# Tuning a nanobody against a Eubacteriales collagen repeat protein

The target is a protein from Eubacteriales annotated as collagen triple helix repeat (20 copies), and the sequence here may be just one domain of it.

Target sequence: MKCSDYCTQQTGCPGQQPCRRGPRGRNGRPGPPGPQGEPGPAGPQGPAGEQGPAGGTDDFLSAYATPPQTGADGTDLIFDRNGAVSGNAISHAANSPDVVLQEPGTYYVSFQASVSPGTGASVPASIRLYLTENGSEVAGASAVHTFTAQGTTAVLPFSQIVQVTDAPATLNVAAQGGSFVYGETNLSVVKIR

Starting nanobody (VHH): QVKLEESGGGLVQAGRSLRLSCAASEHLSDYLAMGWFRQAPGKERESVAVISSDDGSTSYADSVKGRFTISRDNAKKTLYLQMNSLKPEDTAVYYCAAEDRRTVEFDSWGQGTQVTVSS

Predicted complex (target, then binder):
């Protein structure tokens, strides 16, 4: 009875021990090289190449806040939660101002917030929001508005391409100017490559 | 760097009017806002009127509301302050100022023009 037949018919092989032997003796000497055979016929055409990888971006994160929050000169905006998240290249903890880019690469960043003068703040009041990377302003990623009346609202949006060579890099949205209230706030980041 | 030059100040009787002008070396729309400020002797400089460059909305100090009107002529690079029903309390040096879009502060100032309102 062959060990292979026996084992295929049962969950355990009888005899408790696999067909184990002591160390094999010395390998027999190699036989002489055989004569070089003739090339075989060309094989069939290989299968068509594999389908290319799906296009698109696999790393993205949306950080947002909907309840009104107060802001002031020299402070960072807080995003209280995440929306859509994919991959590990972009991270954000709840109630954090920090969106962290964990990998080198090129990122698309889009921002908006609804902004009003702070309750009791004097008008005219000017509010500027701008993107920072590791505390340094990202050129072209800013929005500004002058409020001349209390109880008015403006949407302050910007977008930018950010190139990261040394990860991790922390993104923030910083504020400059008078005191304000912000809500309907979103920072969306997509890794392009 | 914008250069700002005020004109139109002078001595005027209470209840009369003056119009101040401010000539700018740059387009007014290059700035976030334009404004008129004043400083009376021994007092701090105060905002009088501000006009937003983007939408033309205006704001006034309570003490001048209904009497003063800020306006602009973008083609002439000129800011105006029409001052009606002048009072002795309006006596001050009046300054034209421009708010920088990046600093969000009034960083550029004229030399000022004296307005004196006599009883």
């Amino acid at each position: 009875m062959k060990c292979s037949d026996y084992c295929t018919q049962q969950t355990g092989c009888p005899g408790q021990q696999p067909c184990r032997r002591g160390p094999r003796g010395r390998n027999g000497r190699p036989g002489p090289p055989g004569p070089q055979g003739e090339p075989g016929p060309a094989g069939p055409q290989g299968p068509a190449g594999e389908q290319g990888p799906a296009g698109g971006t696999d790393d993205f994160l949306s950080a947002y806040a909907t309840p009104p929050q107060t802001g002031a000169d020299g402070t960072d905006l807080i995003f209280d939660r995440n929306g859509a998240v994919s991959g590990n290249a972009i991270s954000h903890a709840a109630n954090s101002p920090d969106v962290v880019l964990q990998e080198p690469g090129t990122y698309y960043v889009s921002f908006q917030a609804s902004v009003s003068p702070g309750t009791g703040a004097s008008v005219p009041a000017s509010i500027r929001l701008y993107l920072t990377e590791n505390g340094s302003e990202v050129a072209g990623a800013s929005a500004v508005h002058t409020f001349t009346a209390q109880g008015t609202t403006a949407v302050l949006p910007f977008s930018q391409i950010v190139q990261v060579t040394d990860a991790p890099a922390t993104l923030n949205v910083a504020a400059q100017g008078g005191s304000f209230v912000y809500g309907e706030t979103n920072l969306s980041v997509v890794k392009i490559r | 760097q914008v250069k700002l030059e005020e004109s139109g100040g002078g001595l005027v009787q209470a209840g009369r009017s003056l119009r101040l002008s401010c000539a700018a070396s740059e387009h007014l729309s290059d700035y976030l806002a334009m404004g008129w400020f004043r400083q009376a002797p021994g007092k701090e400089r105060e905002s009088v009127a501000v006009i937003s460059s983007d939408d033309g909305s205006t704001s006034y100090a309570d003490s001048v509301k209904g009497r003063f009107t800020i306006s602009r002529d973008n083609a002439k690079k000129t800011l105006y302050l029409q001052m009606n029903s002048l009072k002795p309390e309006d006596t001050a040096v009046y300054y034209c100022a421009a708010e920088d879009r990046r600093t969000v502060e009034f960083d550029s100032w004229g030399q000022g023009t004296q307005v004196t309102v006599s009883s």

The site lies beyond the collagen-like repeats. Target strands supply S126, R128, V144, H145, T146 and Q176, while loops add V123, P124, E137, T148 and G177. Numbering is sequential along each chain, with no antibody scheme applied.

Every structure and binding verdict here comes from computation, and none from measurement. Each trial makes one change to the running best, which at first is the starting nanobody.

## 1. R102Y

Binder R102, in CDR3, forms a salt bridge with target E137 but also sits near the positive charge of target R128. With tyrosine there, the nanobody is predicted to bind more weakly. The variant cannot be placed reliably, so its contacts are unknown. Losing the salt bridge probably costs more than relieving the repulsion gains.

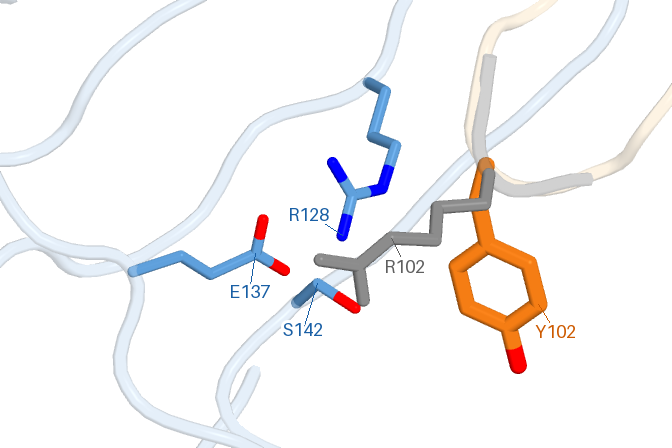
R102Y laid onto the earlier design's pose near target R128, E137 and S142, with the old side chain gray, the new one orange and target residues blue. Dashes in these pictures mark polar contacts in a single prediction; some don't hold up in repeat predictions, and the text doesn't count them.

## 2. V50L

In CDR2, binder V50 rests against target P124, and leucine makes it one carbon larger. Predicted binding weakens, and no dependable binding geometry emerges. Both side chains are hydrophobic, so the likely issue is fit: valine may already fill the space beside the proline ring.

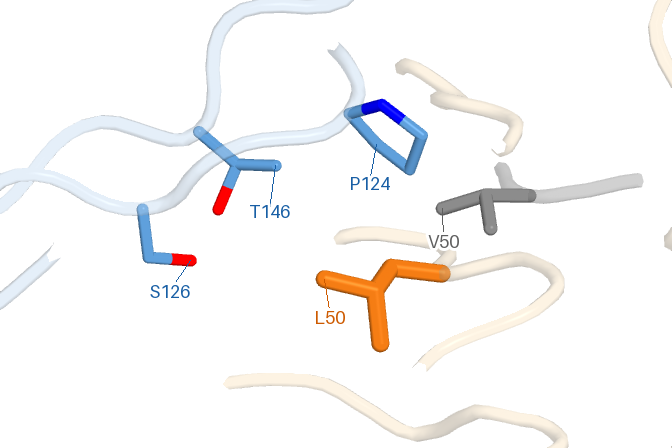
V50L with target P124, S126 and T146.

## 3. E99K

This change reverses the charge of binder E99, a CDR3 residue that hydrogen bonds to target S126. The variant is expected to bind more weakly, and its placement is uncertain. Glutamate can accept a hydrogen bond from the serine hydroxyl whereas lysine cannot, which may explain the loss.

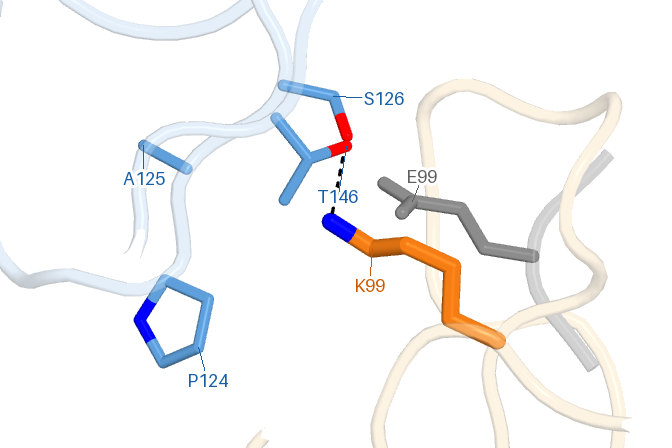
E99K with target P124, A125, S126 and T146.

## 4. S52T

Binder S52, in CDR2, only grazes target T146 and T148. Threonine keeps its hydroxyl and adds a methyl group. This design is predicted to bind more tightly and becomes the running best.

T52 now sits against target T146, suggesting that the methyl fills a small gap. The gain comes even though binder L32 loses its contact with T146 and binder S57 loses its hydrogen bond to T148.

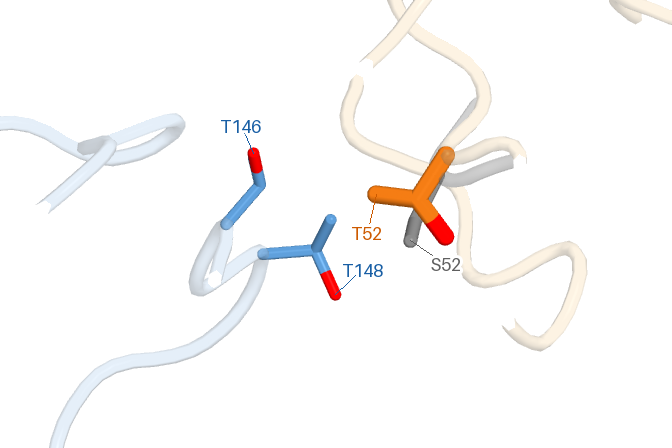
S52T with target T146 and T148.

## 5. V50Y

On the S52T background, tyrosine replaces binder V50, which still lies against target P124. The result is predicted to bind far more weakly, with no trustworthy arrangement of the complex. As with leucine, the likely problem is crowding, and a rigid aromatic ring would be harder still to accommodate.

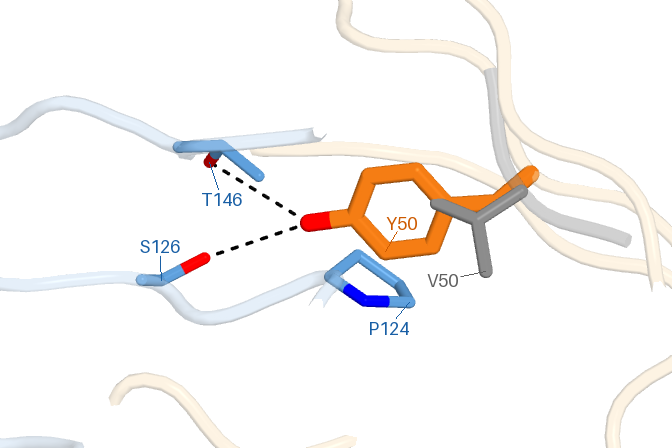
V50Y with target P124, S126 and T146.

## 6. T52I

Binder T52 leans on target T146. Isoleucine keeps its branched shape but trades the hydroxyl for an ethyl group. Modelled binding is much weaker, and the new contacts cannot be assigned. The position may need a polar group, or it may lack room for the extra hydrocarbon.

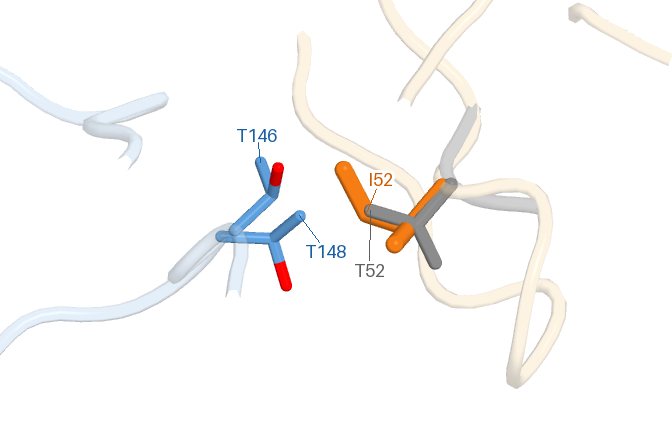
T52I laid onto the earlier design's pose, with target T146 and T148.

## 7. T52L

Leucine, which branches farther from the backbone, now takes the place of binder T52 against target T146. It too is predicted to bind far more weakly than the running best, and its position on the target is unresolved. Two differently shaped hydrocarbons faring so poorly suggests that polarity matters here.

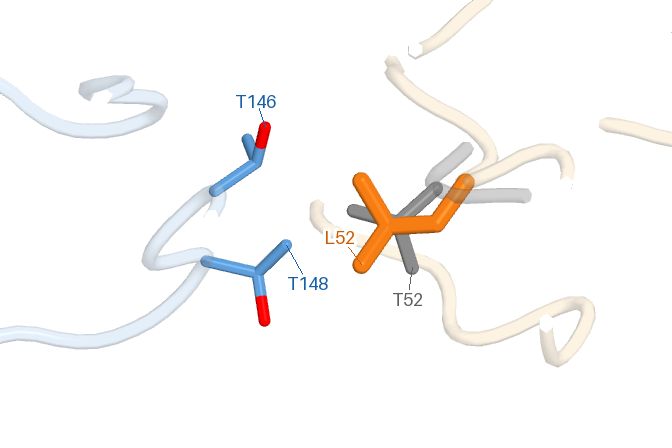
T52L with target T146 and T148.

## 8. T103N

Binder T103, in CDR3, is linked to target Q176 by a backbone hydrogen bond. Changing it to asparagine weakens predicted binding and leaves the complex poorly defined. A backbone bond can still depend on the side chain: threonine's branching restricts local conformation and may hold the loop in a suitable shape.

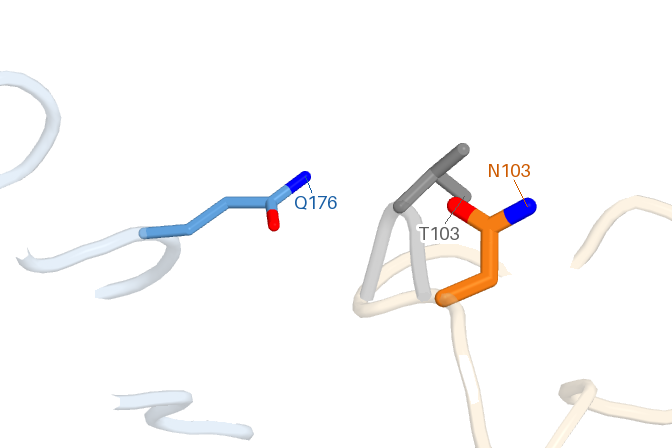
T103N with target Q176.

## 9. R101M

Binder R101, also in CDR3, makes only glancing contact with target R128 and V144. Methionine offers a long, flexible side chain without the charge. The variant is computed to bind far more weakly and has no reliable placement. Such light contacts do not explain a loss this large.

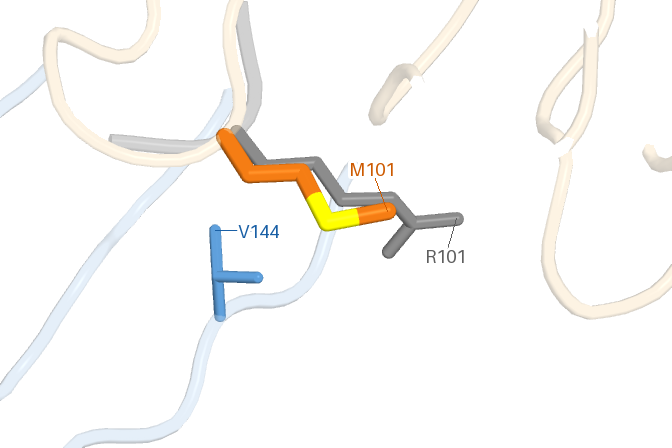
R101M with target V144.

## 10. R101Q

Glutamine, neutral but polar, replaces the same binder arginine at the fringe of target R128 and V144. The prediction is weaker binding than the running best, again without a clear geometry. The drop is smaller than with methionine, so polar interactions, perhaps within the binder itself, may be part of what arginine provides.

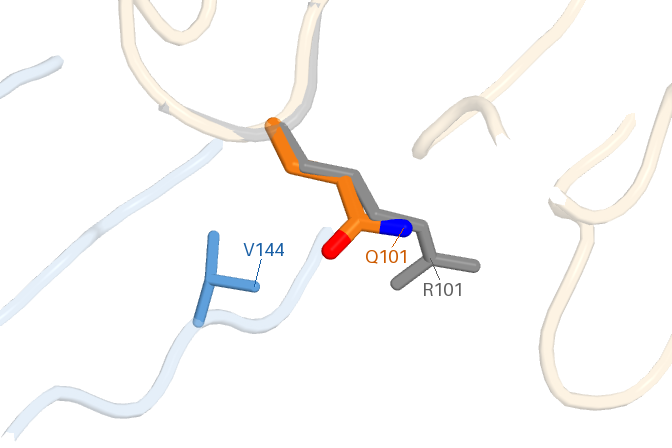
R101Q with target V144.

## 11. V104I

Binder V104, in CDR3, nestles among target S126, R128 and Q176. Isoleucine extends it by one carbon. Predicted binding tightens, so V104I joins S52T in the running best.

I104 touches the same target residues, while the nanobody shifts on the site. Polar side chains have carbon segments that a hydrophobic residue can cover, and isoleucine plausibly covers them more fully, though the shift may also contribute.

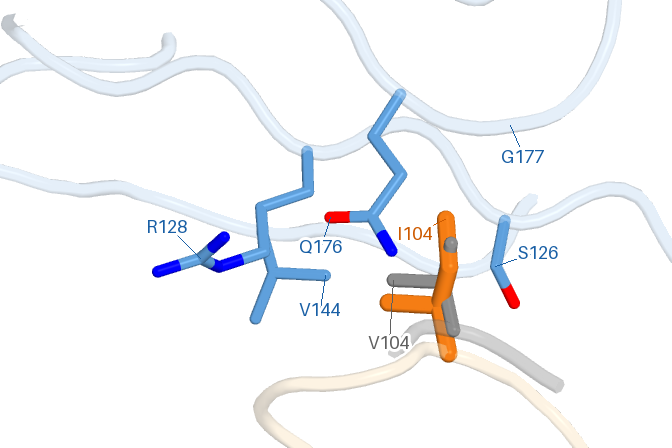
V104I with target S126, R128, V144, Q176 and G177.

## 12. T52N

This trial swaps binder T52, in contact with target T146, for asparagine and its side-chain amide. The design is predicted to bind far more tightly. The running best now carries N52 and I104.

N52 hydrogen bonds to the backbone of target T146, and binder A33 in CDR1 gains a contact with that same threonine. The amide probably reaches a backbone group that the shorter hydroxyl side chains do not. Leucine is similar in size and shape but its side chain cannot hydrogen bond, which supports this reading.

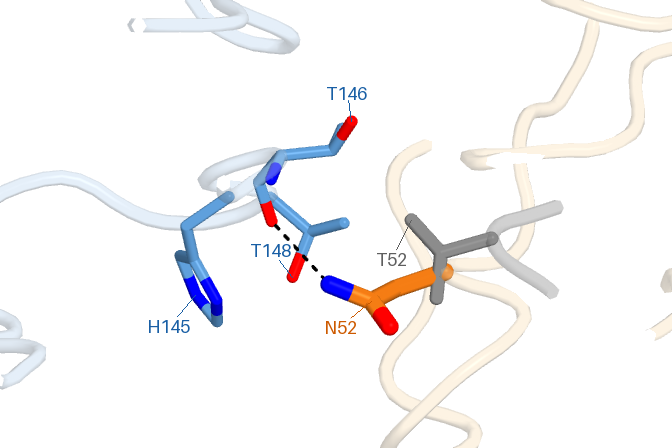
T52N with target H145, T146 and T148.

## 13. L32H

Binder L32, in CDR1, lies across target V144, H145 and T146 in the running best. Putting histidine there gives much weaker predicted binding, and the nanobody has no well-defined position. A flat, polar ring is probably a poor substitute for leucine on this stretch of strand, particularly beside hydrophobic V144.

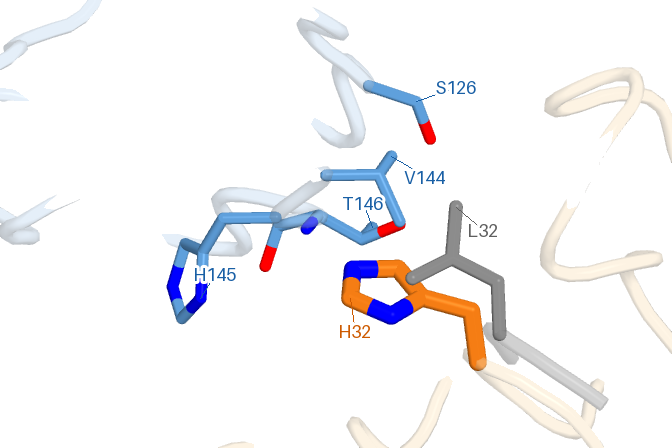
L32H with target S126, V144, H145 and T146.

## 14. T103E

Glutamate brings length and a negative charge in place of binder T103, with its backbone hydrogen bond to target Q176. The variant is expected to bind far more weakly.

E103 only brushes Q176, the hydrogen bond is gone, and binder S57, over in CDR2, no longer rests against target T148. Together with T103N, this suggests that threonine supports a loop shape that helps seat the wider interface.

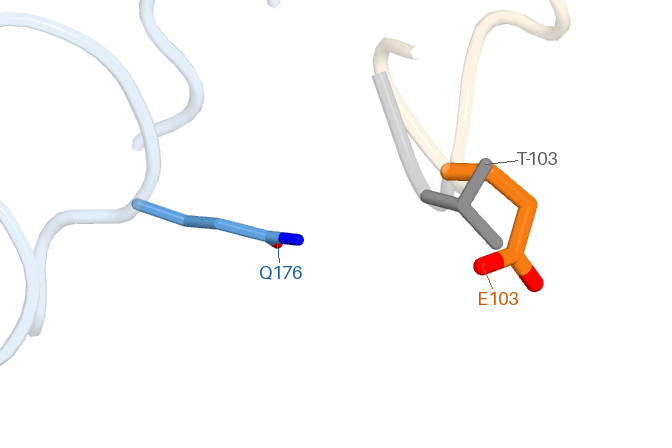
T103E with target Q176.

## 15. I104K

Binder I104 fits against target S126, R128 and Q176, and this change makes it a lysine. Binding is modelled as far weaker, with contacts too uncertain to describe. Lysine would give up compact hydrophobic packing and bring a positive charge near R128, and either could account for the result.

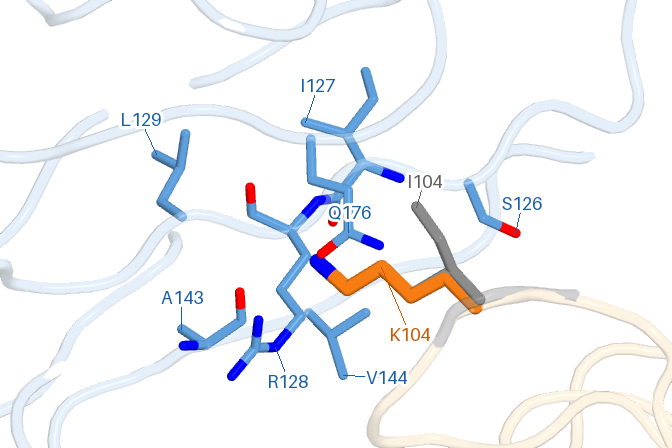
I104K laid onto the earlier design's pose, with target residues including S126, R128, V144 and Q176.

## 16. S53T

Binder S53, in CDR2, has no consistent contact with the target. With threonine in its place, the nanobody is predicted to bind about as tightly as before, and the running best keeps serine. The binder shifts, but T53 finds no lasting partner either. The extra methyl presumably lies too far from the target to matter.

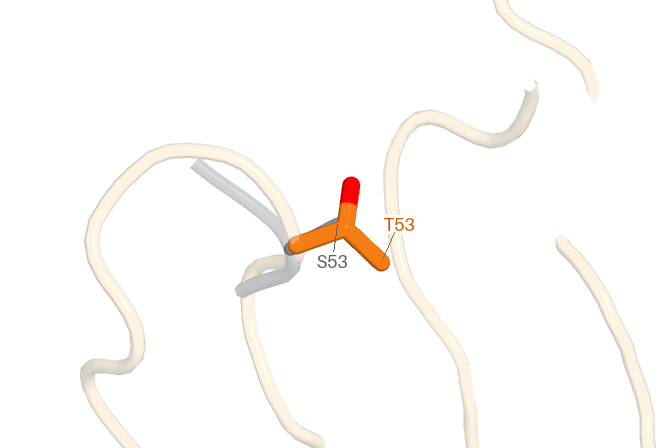
S53T, with no target residue close enough to be drawn.

## 17. R101Y

An aromatic tyrosine replaces binder R101, which skims target R128 and V144. This design is predicted to bind far more weakly.

Y101 makes the same faint contacts, but neighboring binder R102 loses both its salt bridge with target E137 and its closeness to R128. R101 may therefore help arrange CDR3 so that R102 reaches its partner. That indirect role would also fit the methionine and glutamine results.

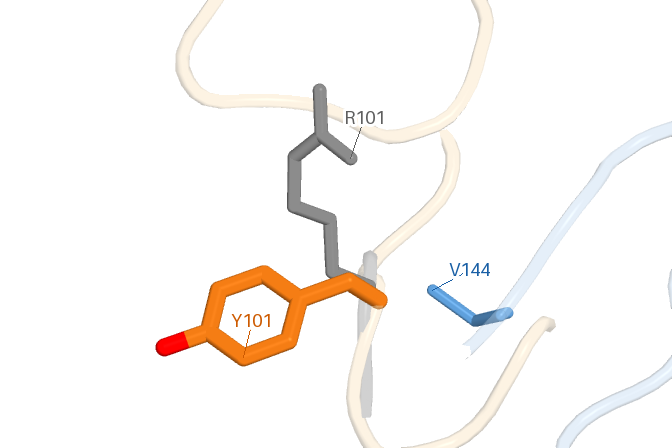
R101Y with target V144.

## 18. I104R

Arginine takes over from binder I104 amid target S126, R128 and Q176. Predicted binding is much weaker, and no credible bound arrangement is found. This matches the lysine result: a long, positive side chain seems ill suited to a spot beside R128, although these variants do not separate charge from shape.

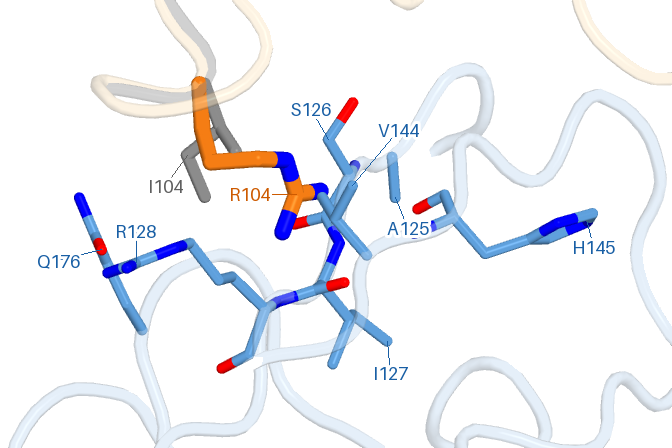
I104R laid onto the earlier design's pose, with target residues including S126, R128, V144 and Q176.

## The final design and what this target wants

The overall best is the design from trial 12. It differs from the starting nanobody by S52N and V104I, and is predicted to bind far more tightly, with a confidently modelled interface.

Final sequence: QVKLEESGGGLVQAGRSLRLSCAASEHLSDYLAMGWFRQAPGKERESVAVINSDDGSTSYADSVKGRFTISRDNAKKTLYLQMNSLKPEDTAVYYCAAEDRRTIEFDSWGQGTQVTVSS

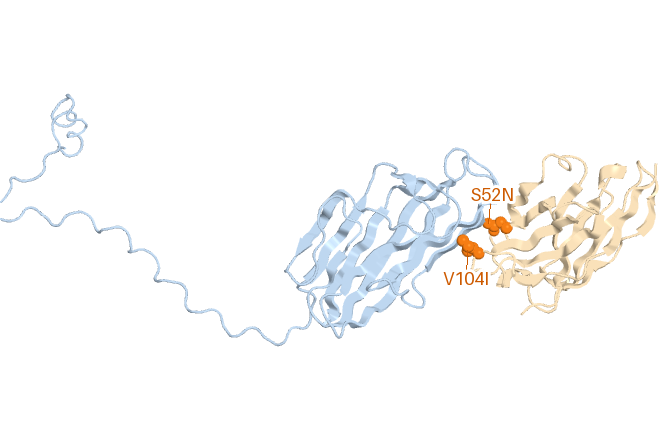
The whole final complex, with the target pale blue, the binder pale orange and the side chains that differ from the start as orange spheres.

Around target T146, the predictions favor a mix of hydrogen bonding and close packing. Binder position 52 does best with asparagine, which bonds to the T146 backbone. Binder L32 covers target V144 through T146, A33 adds contact with T146, and E99 hydrogen bonds to both S126 and T146. Nearby, compact binder V50 suits target P124. Binder S57 hydrogen bonds to target T148 in the final design, and S59 touches P124 and T148, but no trial varies these serines or A33.

Along the rest of CDR3, the predictions favor hydrophobic isoleucine at 104 against target S126, R128 and Q176, threonine at 103 for the backbone bond to Q176, and arginine at 102 for the salt bridge with E137. They also favor keeping binder R101, despite how little of the target it touches.

The changes to avoid, on these predictions, are extra bulk at binder position 50, purely hydrophobic side chains at 52, histidine at 32, positive residues at 99 or 104, and the replacements tried at 101 through 103.